Interface review of a minibinder against a cytoplasmic protein from Bacillales

A valine set in a glycine-rich loop is the landmark of this site on the target, a cytoplasmic protein from Bacillales. Every structure and binding effect described here comes from computation rather than measurement.

Target sequence: MQMYVGLLRGVNVGGKNKIKMADLKLLLENMRFTHVRTVLQSGNVVFASSEAREWIEARIQEEIGNTFGFKPNVMLRTAQEMNAIVAGCPYDAAALKEGEGIQITMYKGEPSPDTASILSNGMQEVDEFQIQGREIYCLYRQSVLDSKLANNFQKLGSNVTTRNWNTMTKLAALVSELDDFLQRENGNGND

Starting binder, 63 residues: SEEEFEKRLDELMESFKEMDDDEVFEAIDKFMEDLSDDQMDRLFDKFKKENPKAFFGFKMSRQ

Co-folded model of the target and the binder:
């Protein structure tokens, strides 16, 4: 039994793919996930499960399709993976200037070998990115409206999803707190 | 009421003038709670019209 973060691509974006988070929470509880929490309105969920990752992703996507009428890709990370993603950020969030921002893009699977060339095509020098495992960290020093790098992320398709730094740190903190609670509950069962 | 919703929507848009993008995104998330589908559409139509730069950033941070 371990804690997961589930990131649903494209939920409640600009009035499209509307899901009420209370309905999403109930769906997950009815699927027998436990410790279910939602964060913000963008399809971020936290829950406990002992099932295999790919099985969880496929089940959630299918049941959202059956209940809400569209099948968002689901990116799962364990509590340990979320902590590693936030701790591994190569950019200093405390040093961000006004108008700068960090975004983290997460793959459902593995990045293709051409990901770096797709992202770097025509990008301005003020923007930066780094690929680390299944994550891509971006530092924007301009509006994303003006960013070629931001446009290039759209070329990666539906097997990625992006969250800003504030969302990622909230998710990491919540899932870590719940994971600590879950481990204490399980540790008492042998004594 | 419809009049109360329009007042809340106008106040939200006015408040963005004193906010950075992260504050705007959080305010939008809180405002979206418990909206009808029609109210959601009206929110995002007004957000896109009045602050297209922040609206695009909002979308990019959630796709």

That valine is target V13, and binder helices 3 and 4 both meet its loop. Helix 2 reaches target Q41, N166 and K170, while the binder's C-terminus lies along the target strand at T161 to N164. Each mutant is made from, and compared with, the incumbent, the best design so far.

With E26→R, F56→M and F58→I, the complex is predicted to be looser than with the incumbent. Reversing the charge at binder position 26 removes a salt bridge to target K170. In helix 4, M56 keeps target L145 but loses V144, and I58 gives up a light touch on target N12. Backbone hydrogen bonds from binder R62 to the strand also disappear.

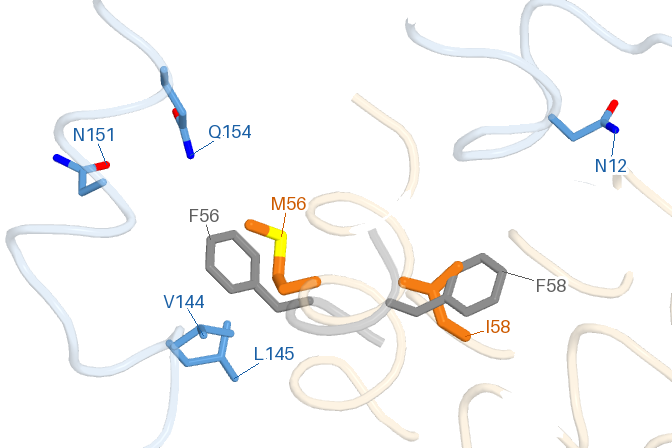
F56→M and F58→I, with old side chains gray and new ones orange, near target N12, V144 and L145 in blue. The close-ups each come from a single predicted structure, whose polar contacts are dashed; some don't hold up in repeat predictions, and the text doesn't count them.

In the D37→S, F56→G mutant, the predicted bond with the target is far weaker. Binder D37 had rested against target K18, and F56 against target V144 and L145. The mutant cannot be placed reliably, but glycine removes a hydrophobic side chain and may loosen helix 4.

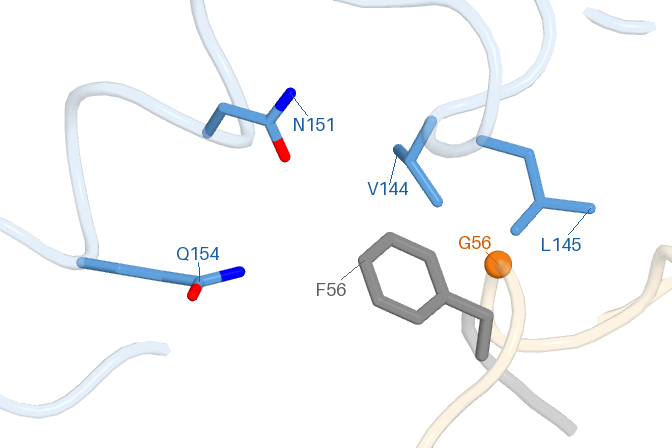
F56→G overlaid on the incumbent's pose, near target V144 and L145.

With F44→Y, F55→M and M60→P, the modelled interaction is greatly weakened, and no dependable pose emerges. Both binder phenylalanines had lain near target G14, and M60 against target A150. Proline could distort helix 4, though its effect is not isolated.

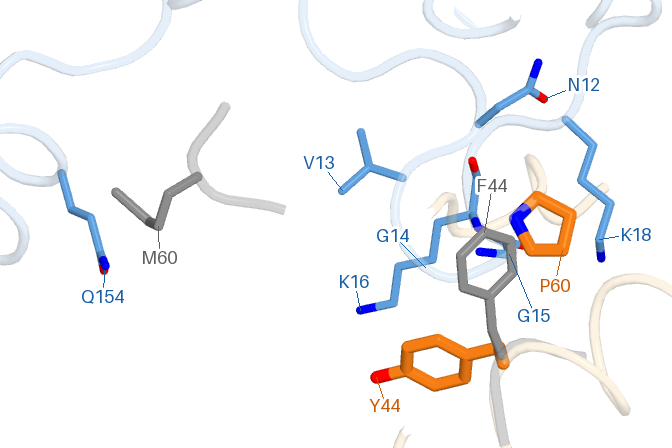
M60→P and F44→Y overlaid on the incumbent's pose, near target G14, G15 and Q154.

For the D20→N, D22→Q, Q63→L mutant, the interface is expected to bind about the same. Binder Q22 only grazes target N166, where D22 made a hydrogen bond, and N20 brushes target E98. Binder L63 keeps the hydrogen bonds to target T161 and T162, plausibly because they use its backbone.

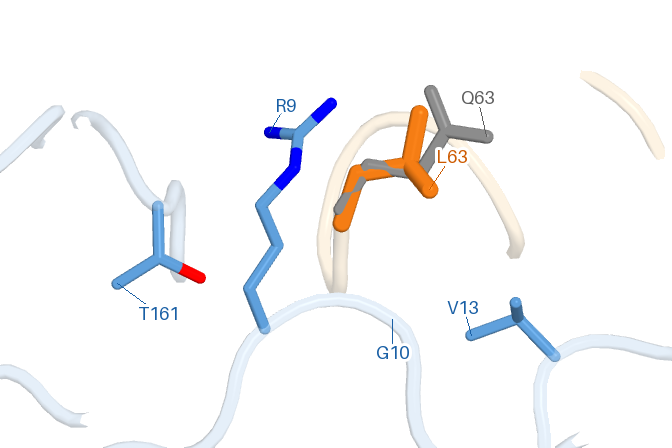
Q63→L beside target R9, G10, V13 and T161.

The complex bearing F25→H and F55→D is predicted to be far looser, with an uncertain geometry. These binder rings only skimmed target N164 and G14, so the contacts explain little. They may instead support the binder's own fold, which polar replacements could unsettle.

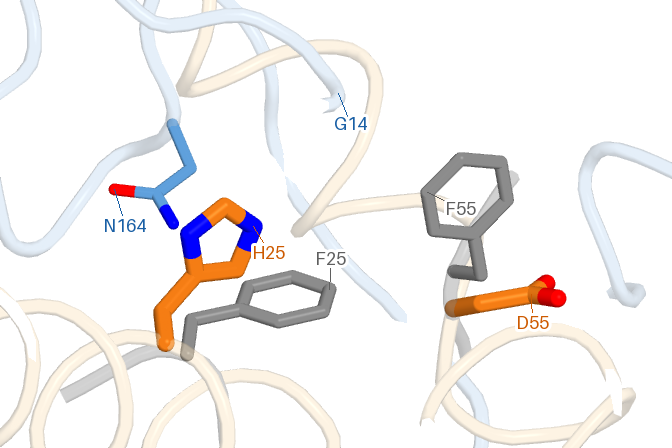
F55→D and F25→H overlaid on the incumbent's pose, near target G14 and N164.

In the L35→E, F56→D, Q63→R mutant, computed binding is far weaker, and the binder's placement is unresolved. Binder L35 and Q63 had bonded through their backbones, whereas F56 packed against target V144 and L145. A carboxylate would probably suit that hydrophobic patch poorly.

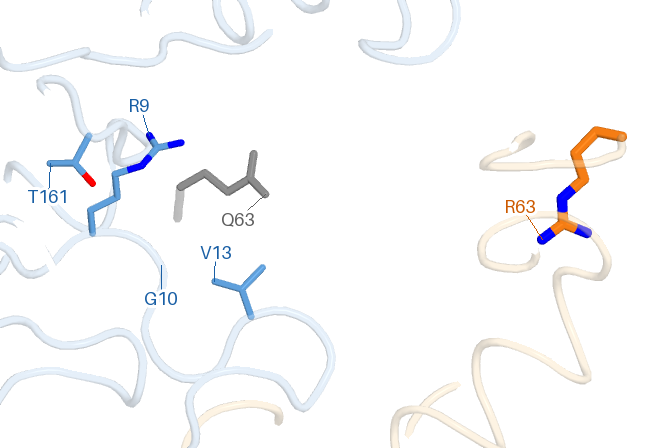
Q63→R overlaid on the incumbent's pose, near target R9, G10 and T161.

With L35→F, F44→K and F58→T, the predicted interaction is sharply weakened. Binder F44, in helix 3, had covered target G14 and G15, where the lack of side chains lets a ring approach the backbone. Lysine may be a poor substitute, but there is no trustworthy pose to check.

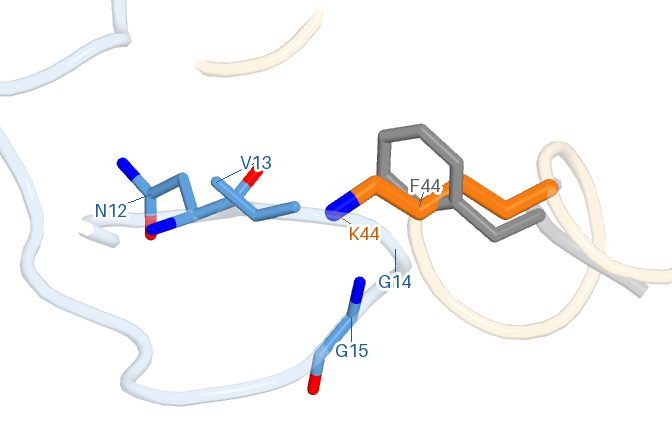
F44→K overlaid on the incumbent's pose, near target N12 to G15.

For M40→K, D41→E and R62→M, the modelled interface binds far worse, and its new contacts are unknown. Binder M40 had packed against target K18 while D41 formed a salt bridge with it, so a lysine at 40 could bring repulsion. The change at 62 also alters a residue anchored to target G10 and T162.

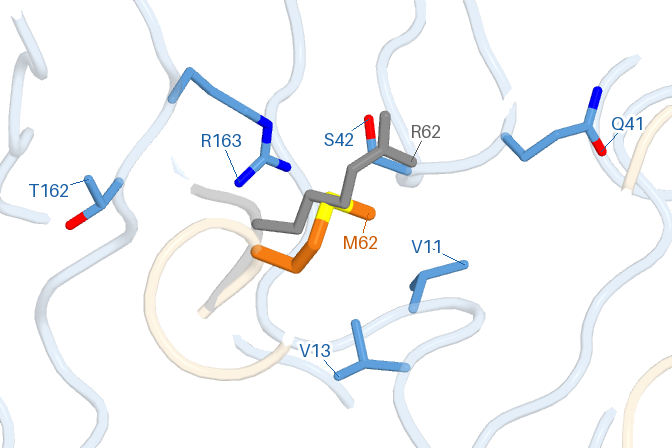
R62→M among target V13, Q41, S42 and T162.

With D29→M and K53→D, the complex is expected to be much looser. Binder D29 had sat against target L40 and Q41, and K53 against target S143 and L145. Both changes alter charge at the interface, but without a credible pose the cause stays open.

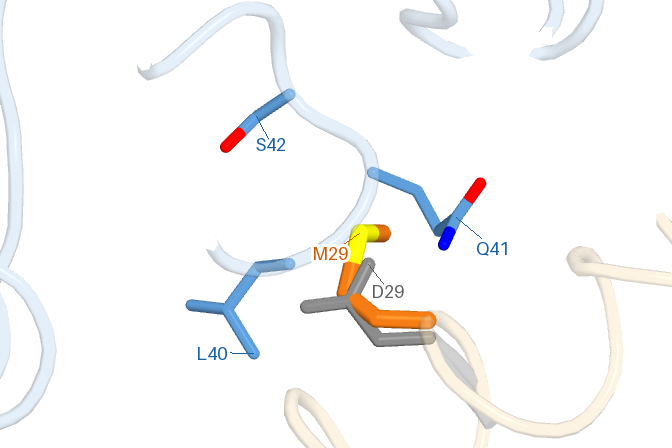
D29→M overlaid on the incumbent's pose, near target L40, Q41 and S42.

In the D37→S, Q63→T mutant, the predicted bond with the target is far stronger. Binder S37, in helix 3, hydrogen-bonds to target K18 where aspartate only packed, and T63 retains the backbone bonds to the strand. Binder M32 and F44 gain packing on target N12, and F44 on V13 too, suggesting a closer fit to the loop. Neither change is tested alone, and both pass into the new incumbent.

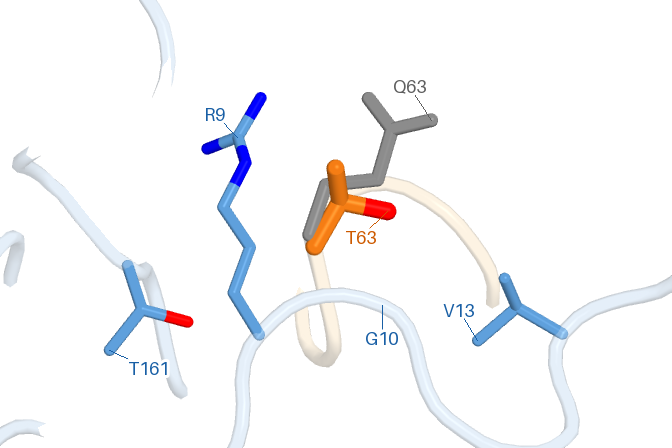
Q63→T beside target R9, G10, V13 and T161.

With F25→S, R62→F and T63→L, the computed interaction is greatly weakened and has no settled pose. Binder positions 62 and 63 had made backbone bonds to target G10, T161 and T162. F25 had scarcely met the target, yet its replacement again accompanies a large loss, hinting at a structural role.

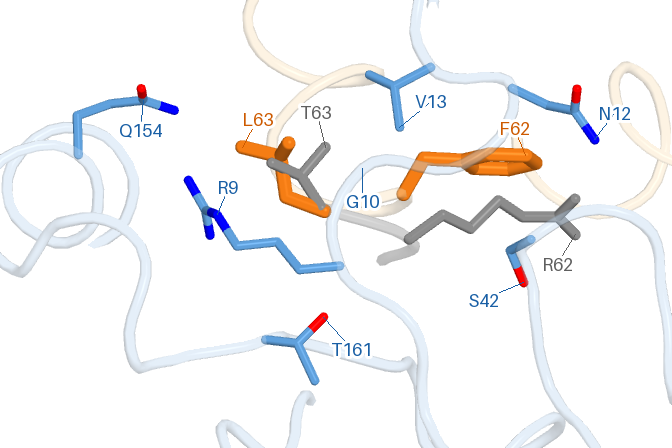
R62→F and T63→L near target G10, N12, S42 and T161.

For S61→D and T63→L, the interface is predicted to bind far worse. Binder D61 adds hydrogen bonds to target Q103 and N164, but L63 loses its bond to target T161, F44 leaves target N12 and V13, and M60 leaves target Y140. Since leucine at 63 was tolerated earlier, the cost of burying a charge at 61 is the likelier cause.

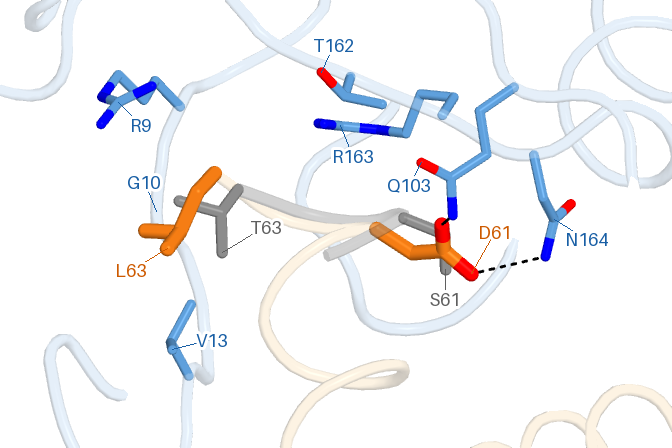
T63→L and S61→D near target V13, Q103, T162 and N164.

The complex bearing F44→D, F56→L and K59→M is modelled as far looser. Binder D44 exchanges broad packing on target N12, V13 and G14 for a hydrogen bond to the G15 backbone. Binder L56 hardly reaches target L145, while M59 stays on V13. Lost aromatic surface plausibly explains the decline.

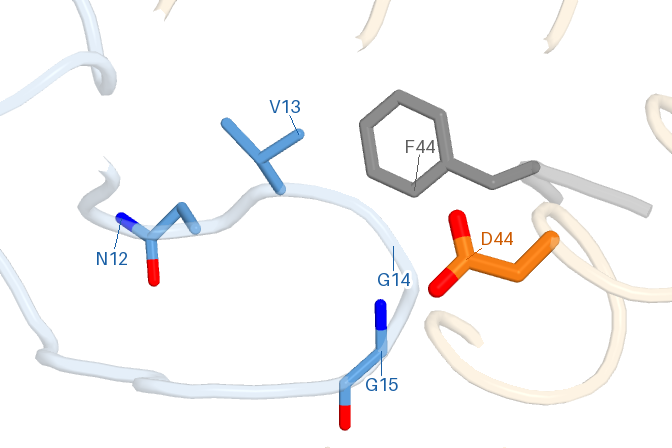
F44→D against target N12, V13, G14 and G15.

In the K53→G, M60→P, R62→I mutant, expected binding is far weaker, with no reliable placement. Binder K53 had met target S143, M60 had nestled against target Y140, V144 and A150, and R62 against target V13 and S42. Glycine and proline may destabilize helix 4, which presents all these contacts.

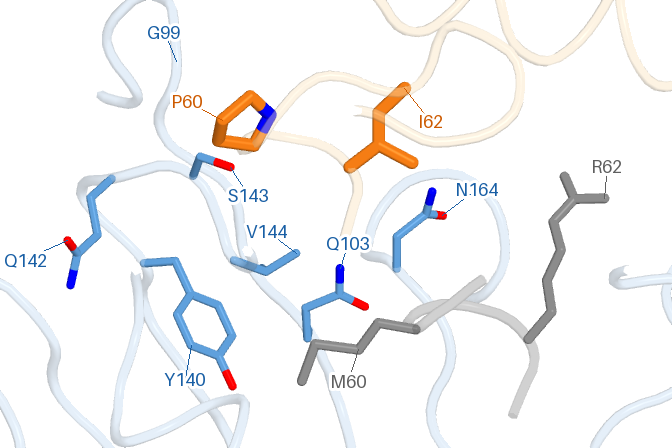
R62→I and M60→P overlaid on the incumbent's pose, near target Q103, Y140 and V144.

With G57→N, R62→F and T63→L, the predicted interaction is strengthened, and this mutant becomes the incumbent. Binder F62 keeps the backbone bond to target G10, loses that to T162, and packs against N12, Q41 and S42. Binder L63 holds the strand, N57 remains marginal, and the hydrogen bonding to target K18 passes from S37 to the L35 backbone. The same changes at 62 and 63 fared badly alongside F25→S, so keeping F25, gaining N57, or both appear to matter.

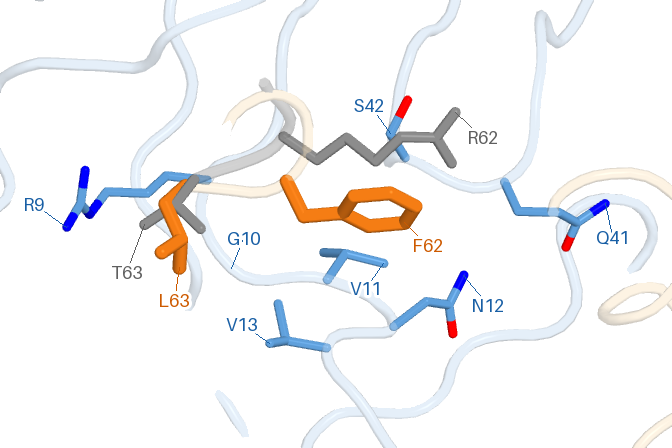
R62→F and T63→L among target G10, N12, Q41 and S42.

For R42→K and K59→I, the modelled interface binds about as well as the incumbent's. Binder position 42 makes no lasting target contact either way. Isoleucine at 59 meets target V13 as lysine did, suggesting that this contact relies on hydrocarbon more than charge.

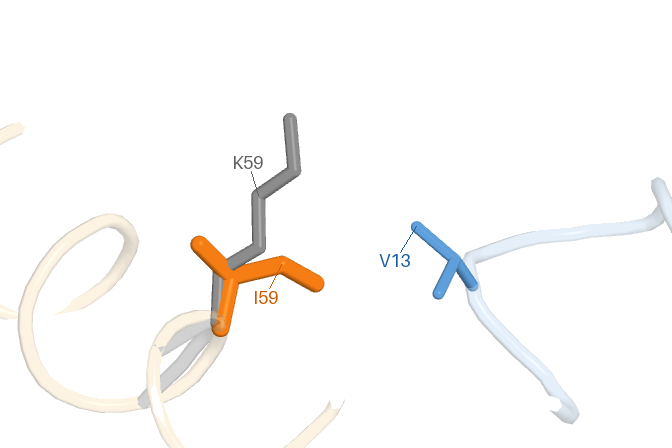
K59→I beside target V13.

With M40→L and K53→R, the complex is predicted to be about as tight as before. Binder L40 reproduces methionine's packing on target N12, G14 and K18, and R53 stays against target S143. Both changes conserve side-chain character, which probably explains the tolerance.

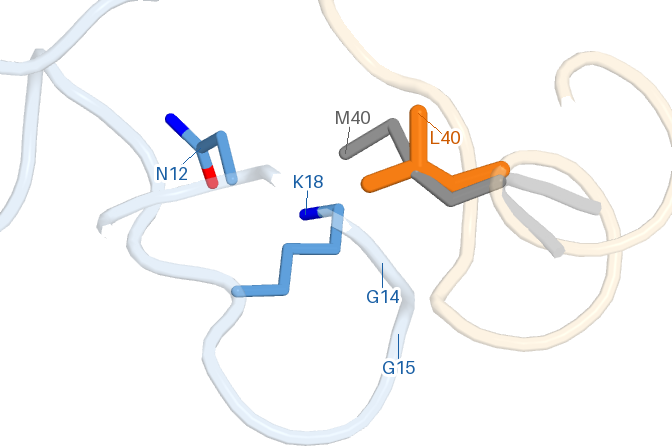
M40→L near target N12, G14, G15 and K18.

In the S37→D, F62→Y mutant, the computed bond is about as strong as the incumbent's. Binder Y62 keeps the ring's contacts and adds target V13. Binder D37 returns to target K18 and D41 regains its salt bridge there, while contacts with target G14 and G15 thin out. Serine at 37 thus seems dispensable here, unless tyrosine compensates.

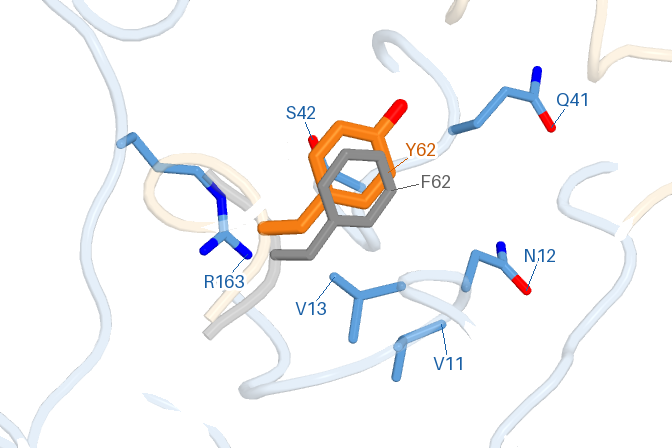
F62→Y among target N12, V13, Q41 and S42.

The best design overall carries D37→S, G57→N, R62→F and Q63→L, the last by way of threonine, and is predicted to bind far better than the start, with a confidently modelled interface.

Final binder: SEEEFEKRLDELMESFKEMDDDEVFEAIDKFMEDLSSDQMDRLFDKFKKENPKAFFNFKMSFL

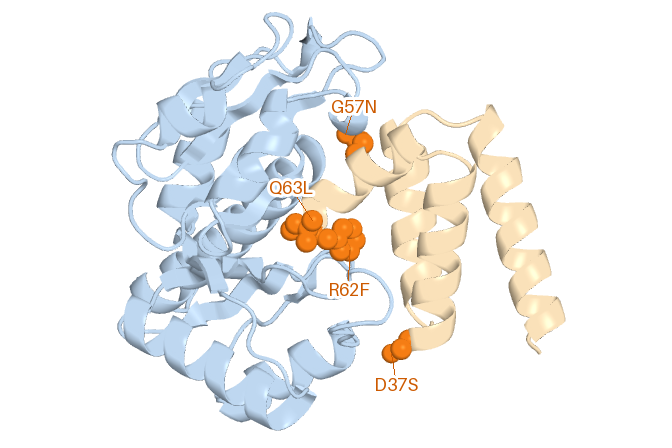
The whole final complex, with the target pale blue, the binder pale orange and side chains that differ from the start as orange spheres.

The predictions favor a binder that covers the target's glycine-rich loop and hydrogen-bonds through its C-terminal backbone to target G10, T161 and T162. On the binder, they favor phenylalanine at 44 over target V13 and G14, phenylalanine at 56 on target L145, and phenylalanine or tyrosine at 62 between target N12 and Q41. Binder position 40 takes methionine or leucine, 53 lysine or arginine, 59 lysine or isoleucine, and 63 threonine or leucine, depending on the other changes. Binder M60 against target Y140 and V144, a small neutral S61, acidic E26 facing target K170, D29 beside target Q41, and the lightly contacting F25 are all worth keeping. The predictions disfavor proline at 60, glycine at 53 or 56, and new charges at 40, 44, 55, 56 or 61, though each of these warnings rests on mutants with several changes.